# Fitting a nanobody to an acidic face of a ferredoxin

How does a binder grip a surface where carboxylates lie among aromatic and aliphatic side chains? Burying a charge costs it its water, while the greasy patches beside it invite cover. That is the problem posed by the ferredoxin subunit of a bifunctional 3-phenylpropionate/cinnamic acid dioxygenase from Chloroflexota.

The target: MYQKIGHLNDFKNNQIVTYFYDDREILTVKIQDEIFAVDNICSHAEEQLCEGAVIENEIECPRHGARFNLKTGEATEGPALLPIDTFNIKMSDNGDILIES

The starting nanobody: QVQLQESGGGLVQAGGSLRLSCAASGTGISVYRMGWYRQAPGKERELVASIFLRGRIRYADSVKGRFTISRDNAKNTVYLQMNSLKPEDTAVYYCAVSAAIGSPYAPLQHYWGQGTQVTVSS

The predicted pose of the binder on its target:
């Protein structure tokens, strides 16, 4: 089941956008024609990943340089050891961004 | 567009208690995540506690069992009850809020309070 959380126009000036869904803060990152969705809260330091940097297919936490793969959620560069949650995203024909519950 | 009103800090003896509050206001806001981070001199900022709109809660390991976070959704206000305070809890506590403006489907914006000093004497 998919529910609307946002729109492609939200990325007009930003590669990274965050949304609220299911009592969570969802970090969405647009890379070319794909959108990836992960938990916005870094598993290591509880920092907000939306203030970090996108490096290829990874998100880097702004405080300690931990990196996570945006597709899998796995920690790829320390100090983080635990993965972050990922979410399935699709885009509708009218530009709606939908998240799978 | 979002104003944060912080209160409740101060000086307290070890073993004592303090209650922090932070109220978010603004036209057309939908407040989702609320909580506190703290920063002691010479240390990096760290999460203390956060609470989402429907009650999902996170605590730092160092405060579990001593601190309790709660929120009043009608007032967009979050509270941190800090019990059994230790000198190590001495820090500036910053309210942190995420909110959508104008529409609940709008992207979240993130806001920080000016900070409230908590000093725990031994």
């Amino acid at each position: 089941m998919y529910q609307k959380i946002g729109h492609l126009n939200d990325f007009k000036n930003n590669q990274i956008v965050t949304y609220f869904y299911d009592d969570r803060e969802i970090l969405t990152v647009k890379i070319q024609d794909e959108i990836f969705a992960v938990d916005n809260i870094c598993s290591h330091a509880e920092e907000q990943l939306c203030e970090g940097a996108v490096i290829e297919n990874e998100i880097e936490c702004p405080r300690h340089g931990a990196r996570f793969n945006l597709k899998t959620g796995e920690a790829t560069e320390g100090p983080a050891l635990l993965p972050i949650d990922t979410f399935n995203i699709k885009m509708s024909d009218n530009g709606d961004i939908l998240i799978e519950s | 567009q979002v104003q944060l009103q912080e209160s409740g800090g101060g000086l307290v003896q070890a073993g004592g208690s303090l209650r922090l509050s932070c109220a978010a206001s603004g036209t057309g806001i939908s407040v989702y995540r609320m909580g506190w981070y703290r920063q002691a001199p010479g240390k990096e900022r760290e999460l203390v506690a956060s609470i989402f709109l429907r009650g999902r809660i996170r605590y730092a390991d160092s405060v579990k069992g001593r601190f309790t976070i709660s929120r009043d959704n009608a007032k967009n206000t979050v509270y941190l009850q800090m019990n059994s305070l230790k000198p190590e809890d001495t820090a500036v506590y910053y309210c942190a809020v995420s909110a959508a403006i104008g529409s609940p489907y709008a992207p979240l914006q993130h806001y920080w309070g000016q900070g409230t000093q908590v000093t725990v004497s031994s």

Every structure and binding outcome here is computed rather than measured. Numbering runs sequentially along each chain, without an antibody scheme. All mutations are in the nanobody, and each design is made from and compared with the best so far, the template.

## CDR3 and CDR2 around the target's Glu25

His110 in CDR3 lies against the target's Thr18 and hydrogen-bonds to Glu25 and Gln48. After H110Y, how well does the nanobody bind? Better, the prediction says, and this becomes the template. Tyrosine hydrogen-bonds to the target's Thr18, Glu25 and Asn40 and rests on Gln48 and Cys50, so the larger ring probably fills the site better.

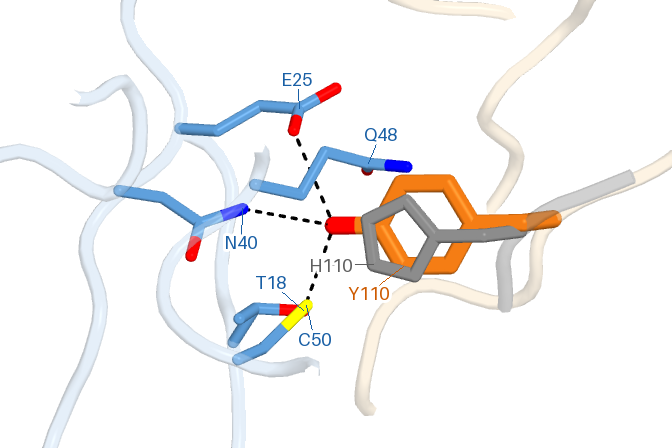
H110Y beside the target's Thr18, Glu25, Asn40, Gln48 and Cys50, with the old side chain gray, the new one orange and target residues blue. In every panel, a dashed line is a polar contact in that particular model; the description keeps to bonds found in a majority of the models.

Phe52 in CDR2 covers the target's Phe20, Asp23, Arg24 and Glu25. What does F52D mean for binding? A large predicted loss, with no reliable placement of the nanobody. Presumably it removes a packing surface and sets a negative charge among acids.

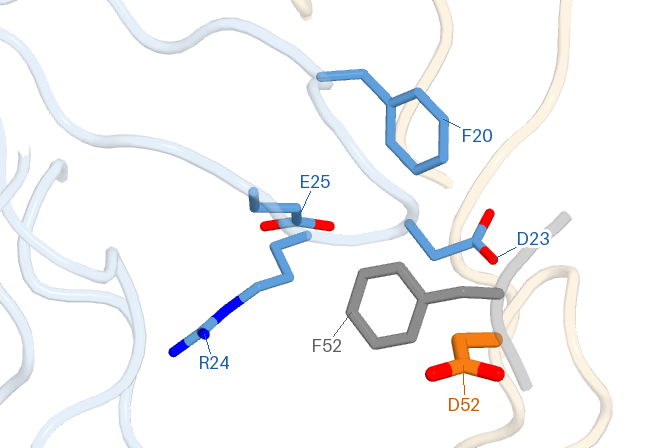
F52D with the target's Phe20, Asp23, Arg24 and Glu25.

Ser98 in CDR3 hydrogen-bonds to the target's Glu25. Does S98I bind more tightly than the template? No, predicted binding is weaker. Isoleucine only grazes Glu25, and the nanobody's Arg33 loses contacts with Glu25 and Gln48, which suggests crowding.

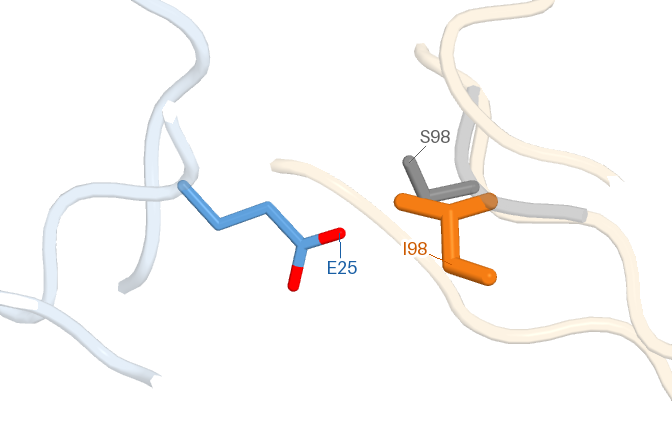
S98I with the target's Glu25.

Tyr110 hydrogen-bonds to the target's Thr18, Glu25 and Asn40. What is the impact of Y110F? Negligible, by prediction, so tyrosine stays. Phenylalanine gives up those bonds but packs against the target's Thr18, Glu25, Gln48 and Cys50. The ring seems to matter more than the hydroxyl.

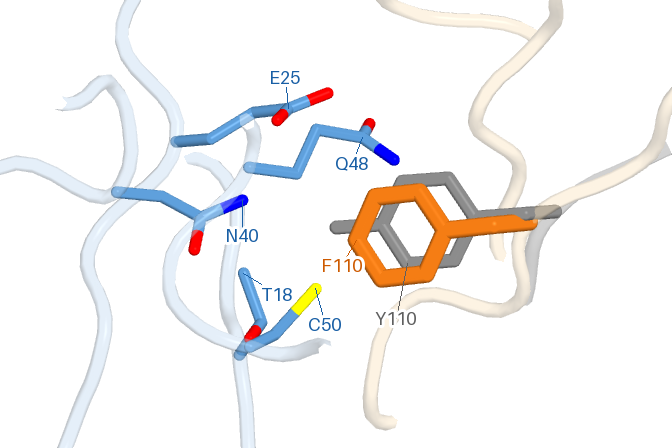
Y110F with the target's Thr18, Glu25, Asn40, Gln48 and Cys50.

Pro107 in CDR3 sits against the target's Asp10, Val17 and Tyr19. How well does P107S bind? Less well, the model suggests. Serine keeps only the Tyr19 contact; proline probably supplies both nonpolar surface and loop stiffness.

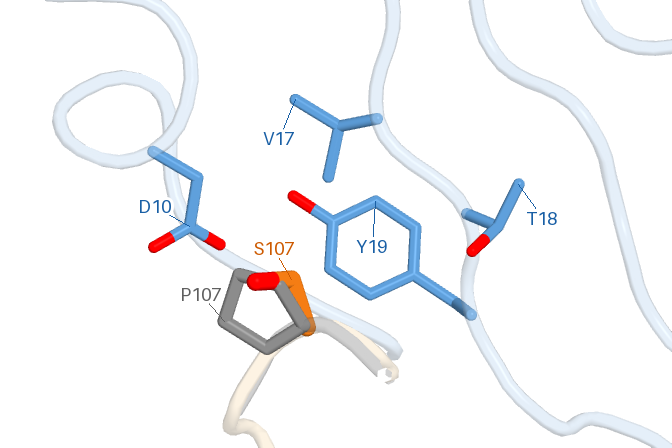
P107S with the target's Asp10, Val17, Thr18 and Tyr19.

## CDR1 and the tip of CDR2

Arg33 in CDR1 forms a salt bridge with the target's Glu25 and a hydrogen bond with Gln48. Arg54 and Arg56 in CDR2 touch the target's Asp23 and bond to it through their backbones. What follows from R33L, R54S and R56Y together? Greatly reduced predicted binding. Leu33 merely packs against Glu25, Ser54 hydrogen-bonds to Asp23, and Tyr56 finds no lasting partner. Removing so much positive charge from an acidic site may be costly, but no single mutation can be blamed.

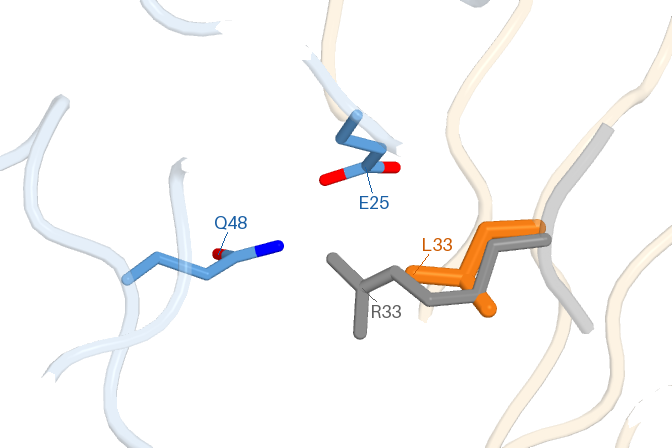
R33L with the target's Glu25 and Gln48.

Now take Arg54 alone, beside the target's Asp23. Does R54F bind more tightly? Yes, in the prediction, and it becomes the template. The backbone bond survives and the ring reaches the target's Phe20. That packing may help, and the charge here appears dispensable.

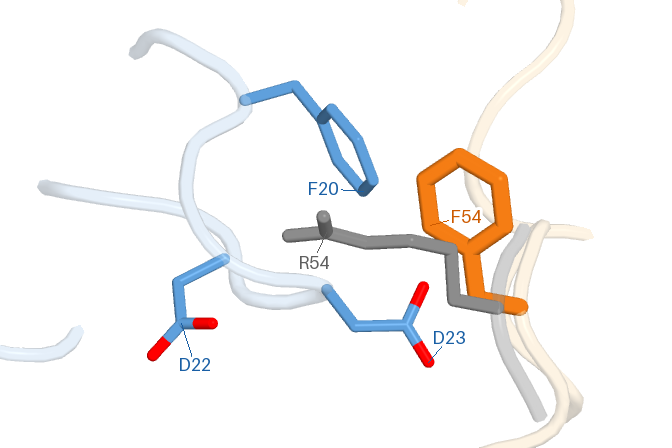
R54F with the target's Phe20, Asp22 and Asp23.

Arg33 still engages the target's Glu25 and Gln48. What impact does R33K have? Little is predicted, and arginine stays. Lysine touches Glu25 without the salt bridge or the Gln48 bond, so neither seems essential.

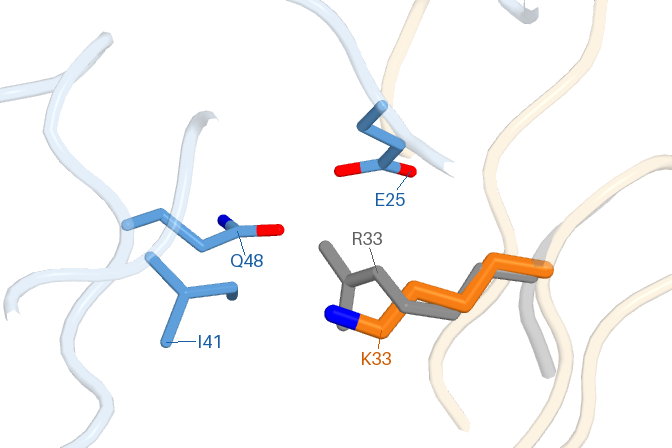
R33K with the target's Glu25, Ile41 and Gln48.

## CDR3 and the flank of CDR2

Arg56 touches the target's Asp23, and Ser98 bonds to Glu25. Leu108 in CDR3 pairs its backbone with the target's Thr18 and lies across Tyr19, Phe20 and Glu25. After R56K, S98G and L108Y, how well does the design bind? Far less well, by prediction. Lys56 stays on Asp23 and Tyr108 adds a hydrogen bond to Glu25, but Gly98 loses touch with the target and Arg33 sheds contacts. The cause cannot be isolated.

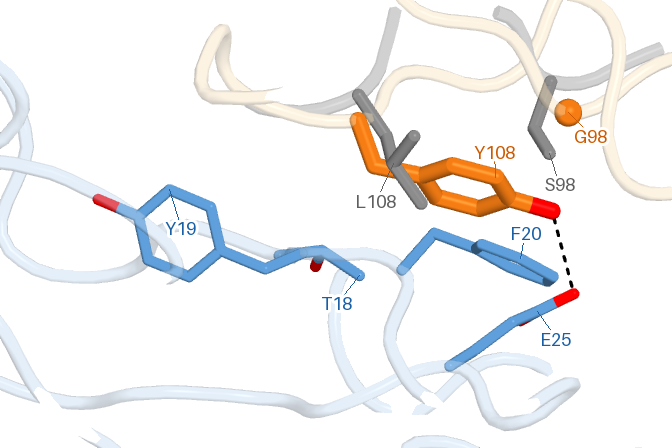
L108Y and S98G with the target's Thr18, Tyr19, Phe20 and Glu25.

Return to Ser98 and its bond to the target's Glu25. What is the consequence of S98Q? Predicted binding falls sharply, and no dependable complex emerges. Glutamine can donate hydrogen bonds too, so the likely trouble is size, as with isoleucine.

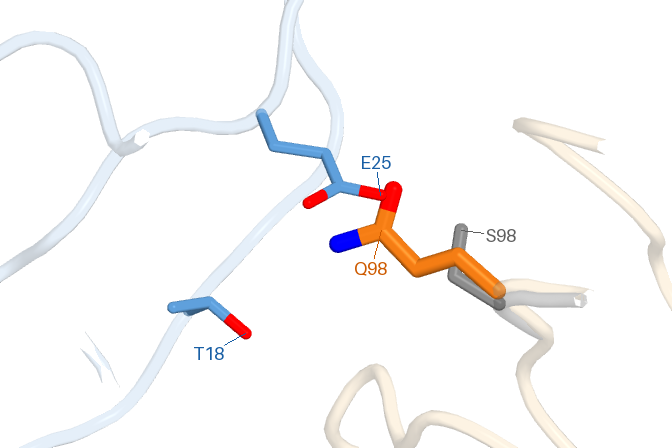
S98Q laid onto the template's pose, with the target's Thr18 and Glu25.

Tyr110 reaches from the target's Thr18 to Cys50. Does the reversal Y110H bind more tightly? No, it is predicted to be weaker. Histidine bonds to the target's Glu25 and Gln48 but misses Asn40 and Cys50, again pointing to ring size.

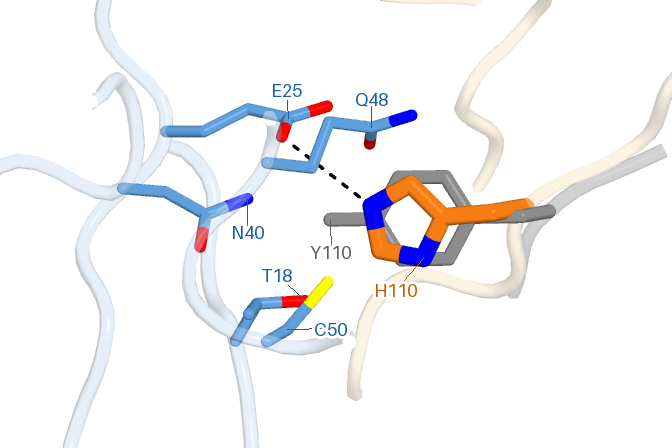
Y110H with the target's Thr18, Glu25, Asn40, Gln48 and Cys50.

Tyr59 in CDR2 has no regular contact with the target. How much does Y59M matter? Hardly at all in the model, and it is not kept. Methionine also stays clear of the target, which probably explains the tolerance.

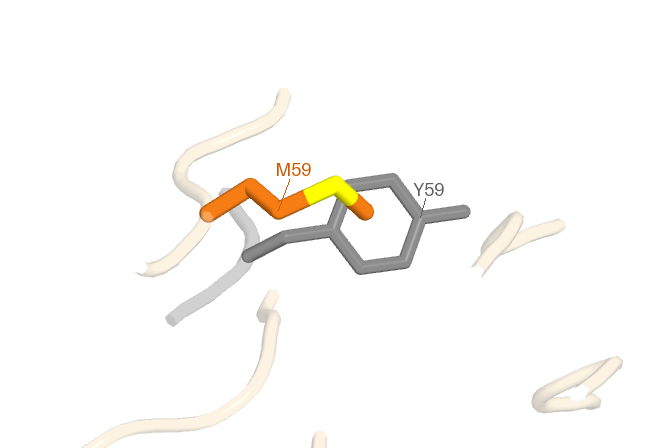
Y59M, with no target residue near enough to draw.

Ser98 offers its hydroxyl to the target's Glu25. How well does S98A bind? About as well as before, by prediction, and serine stays. Alanine only brushes Glu25, so smallness apparently counts for more than the hydrogen bond.

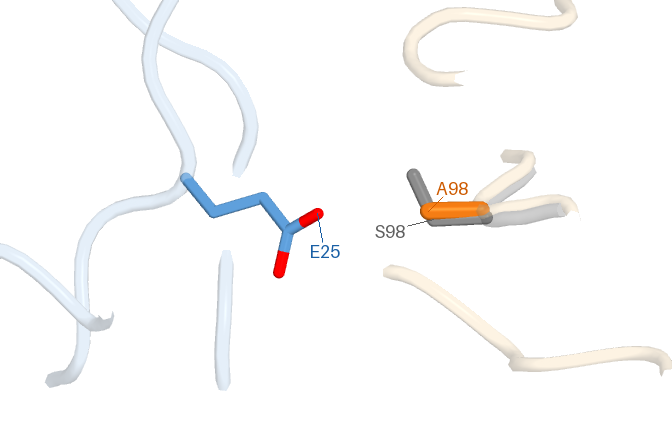
S98A with the target's Glu25.

Phe54 touches the target's Phe20 and Asp23, Arg58 in CDR2 forms a salt bridge with Glu46, and Leu108 spans Thr18, Tyr19, Phe20 and Glu25. What do F54G, R58Y and L108F do together? They enhance predicted binding, and all pass into the template. Gly54 keeps the backbone bond to Asp23, Tyr58 rests on Glu46, and Phe108 retains leucine's contacts while gaining backbone bonding to Thr18. The nanobody's Arg33 trades its salt bridge for the target's Ile41 and Glu46 backbone. The interface seems to resettle, with no one mutation earning the credit, and a ring at position 54 proves optional in this setting.

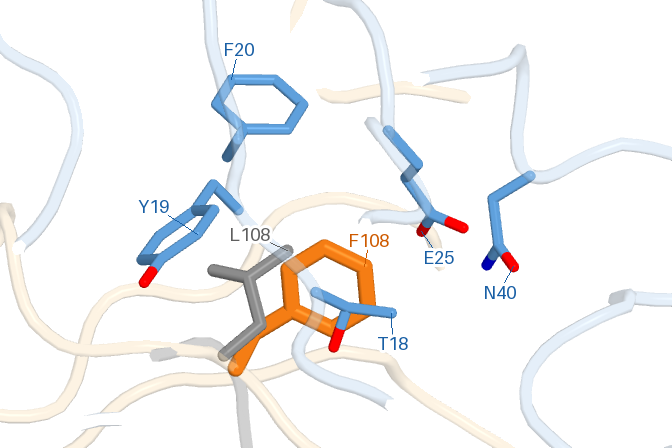
L108F with the target's Thr18, Tyr19, Phe20, Glu25 and Asn40.

## Along CDR2

Ser50 scarcely reaches the target's Glu46. Does S50R bind more tightly? No, predicted binding is much weaker. Arginine does form a salt bridge with Glu46, but Arg33 loses the target's Ile41 and Glu46, and the framework's Leu47 loses its backbone bond to the target's Glu47. The long side chain may displace its neighbours.

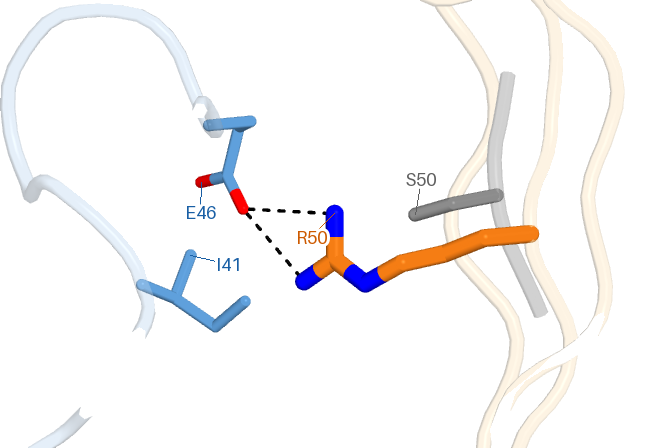
S50R with the target's Ile41 and Glu46.

Leu53 rests on the target's Phe20. What is the impact of L53F? Strongly negative, the model says. The ring leaves Phe20 and only skims Asp23, while Arg33 again loses Ile41 and Glu46. Leucine's shape probably suits this spot better.

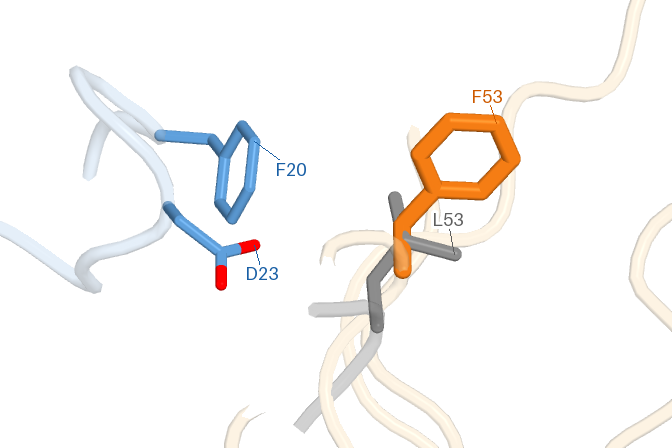
L53F with the target's Phe20 and Asp23.

Besides Leu53 on the target's Phe20, consider CDR3's Tyr105, just reaching the target's Ile5 and Tyr19, and Phe108, paired with Thr18. After L53N, Y105W and F108L, how well does the design bind? Much less well, by prediction. Trp105 gains packing on the target's Lys4 and Ile5, but Asn53 makes only faint contact and Leu108 loses some backbone bonding to Thr18. Those losses plausibly outweigh the gain, though their shares are unknown.

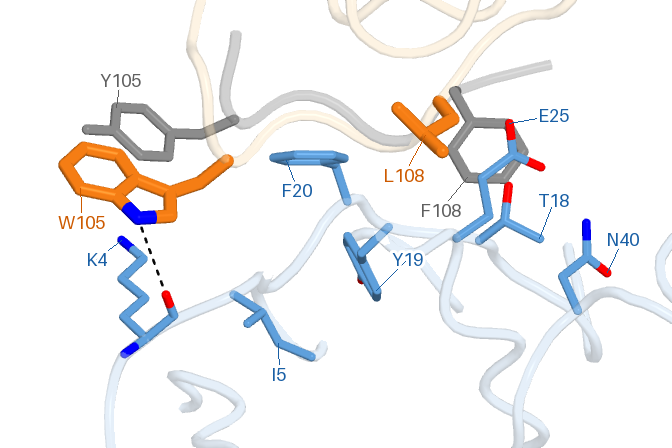
F108L and Y105W with the target's Lys4, Ile5, Thr18, Tyr19, Phe20 and Glu25.

Ile57 makes no persistent contact with the target. What is the consequence of I57T? Predicted binding is essentially unaltered, and the template stands. Threonine does not engage the target either, so there is probably little to gain or lose.

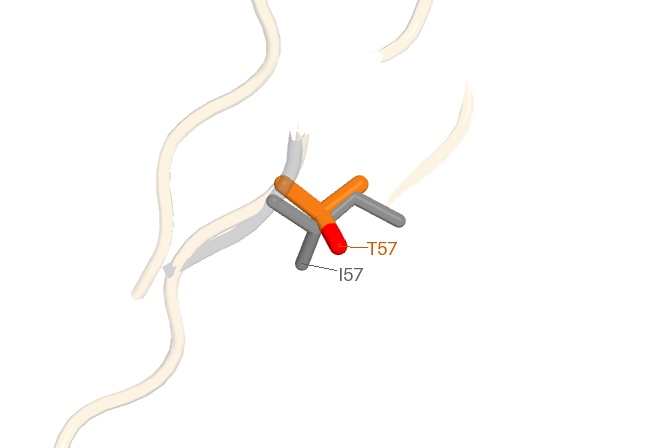
I57T, with no target residue near enough to draw.

## The whole interface

The best design carries H110Y, R54G, R58Y and L108F. It is predicted to bind far better than the starting nanobody, with a confidently modelled interface.

Its sequence: QVQLQESGGGLVQAGGSLRLSCAASGTGISVYRMGWYRQAPGKERELVASIFLGGRIYYADSVKGRFTISRDNAKNTVYLQMNSLKPEDTAVYYCAVSAAIGSPYAPFQYYWGQGTQVTVSS

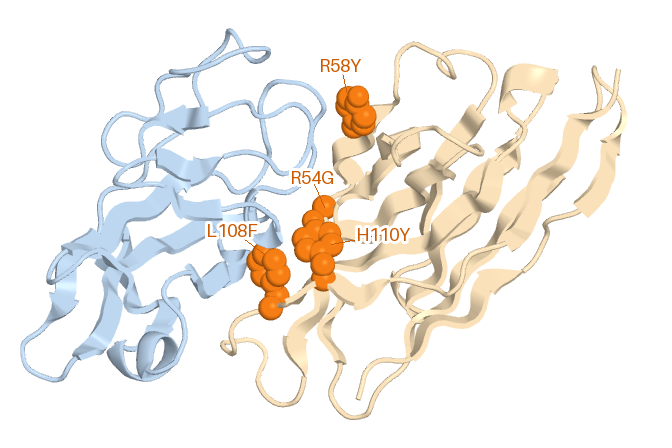
The final complex, with the target pale blue, the nanobody pale orange and side chains that differ from the start as orange spheres.

So what does this target want? The predictions favor close packing around its Thr18, Tyr19, Phe20 and Glu25. In CDR3 that means proline at 107, a hydrophobic residue at 108 with its backbone paired to the target's Thr18, tyrosine or phenylalanine at 110, and serine or alanine at 98. In CDR2 they favor phenylalanine at 52, leucine at 53 and a backbone bond from 54 to the target's Asp23. Arginine or lysine serves at 33 in CDR1. Gly54, Tyr58 and Phe108 are supported as a set, while positions 57 and 59 appear tolerant.

The predictions disfavor bulk at 50 and 98, an acid at 52, an aromatic ring at 53, and stripping the arginines at 33, 54 and 56 together. Even on this acidic face, a new salt bridge is not expected to help if it spoils the surrounding fit.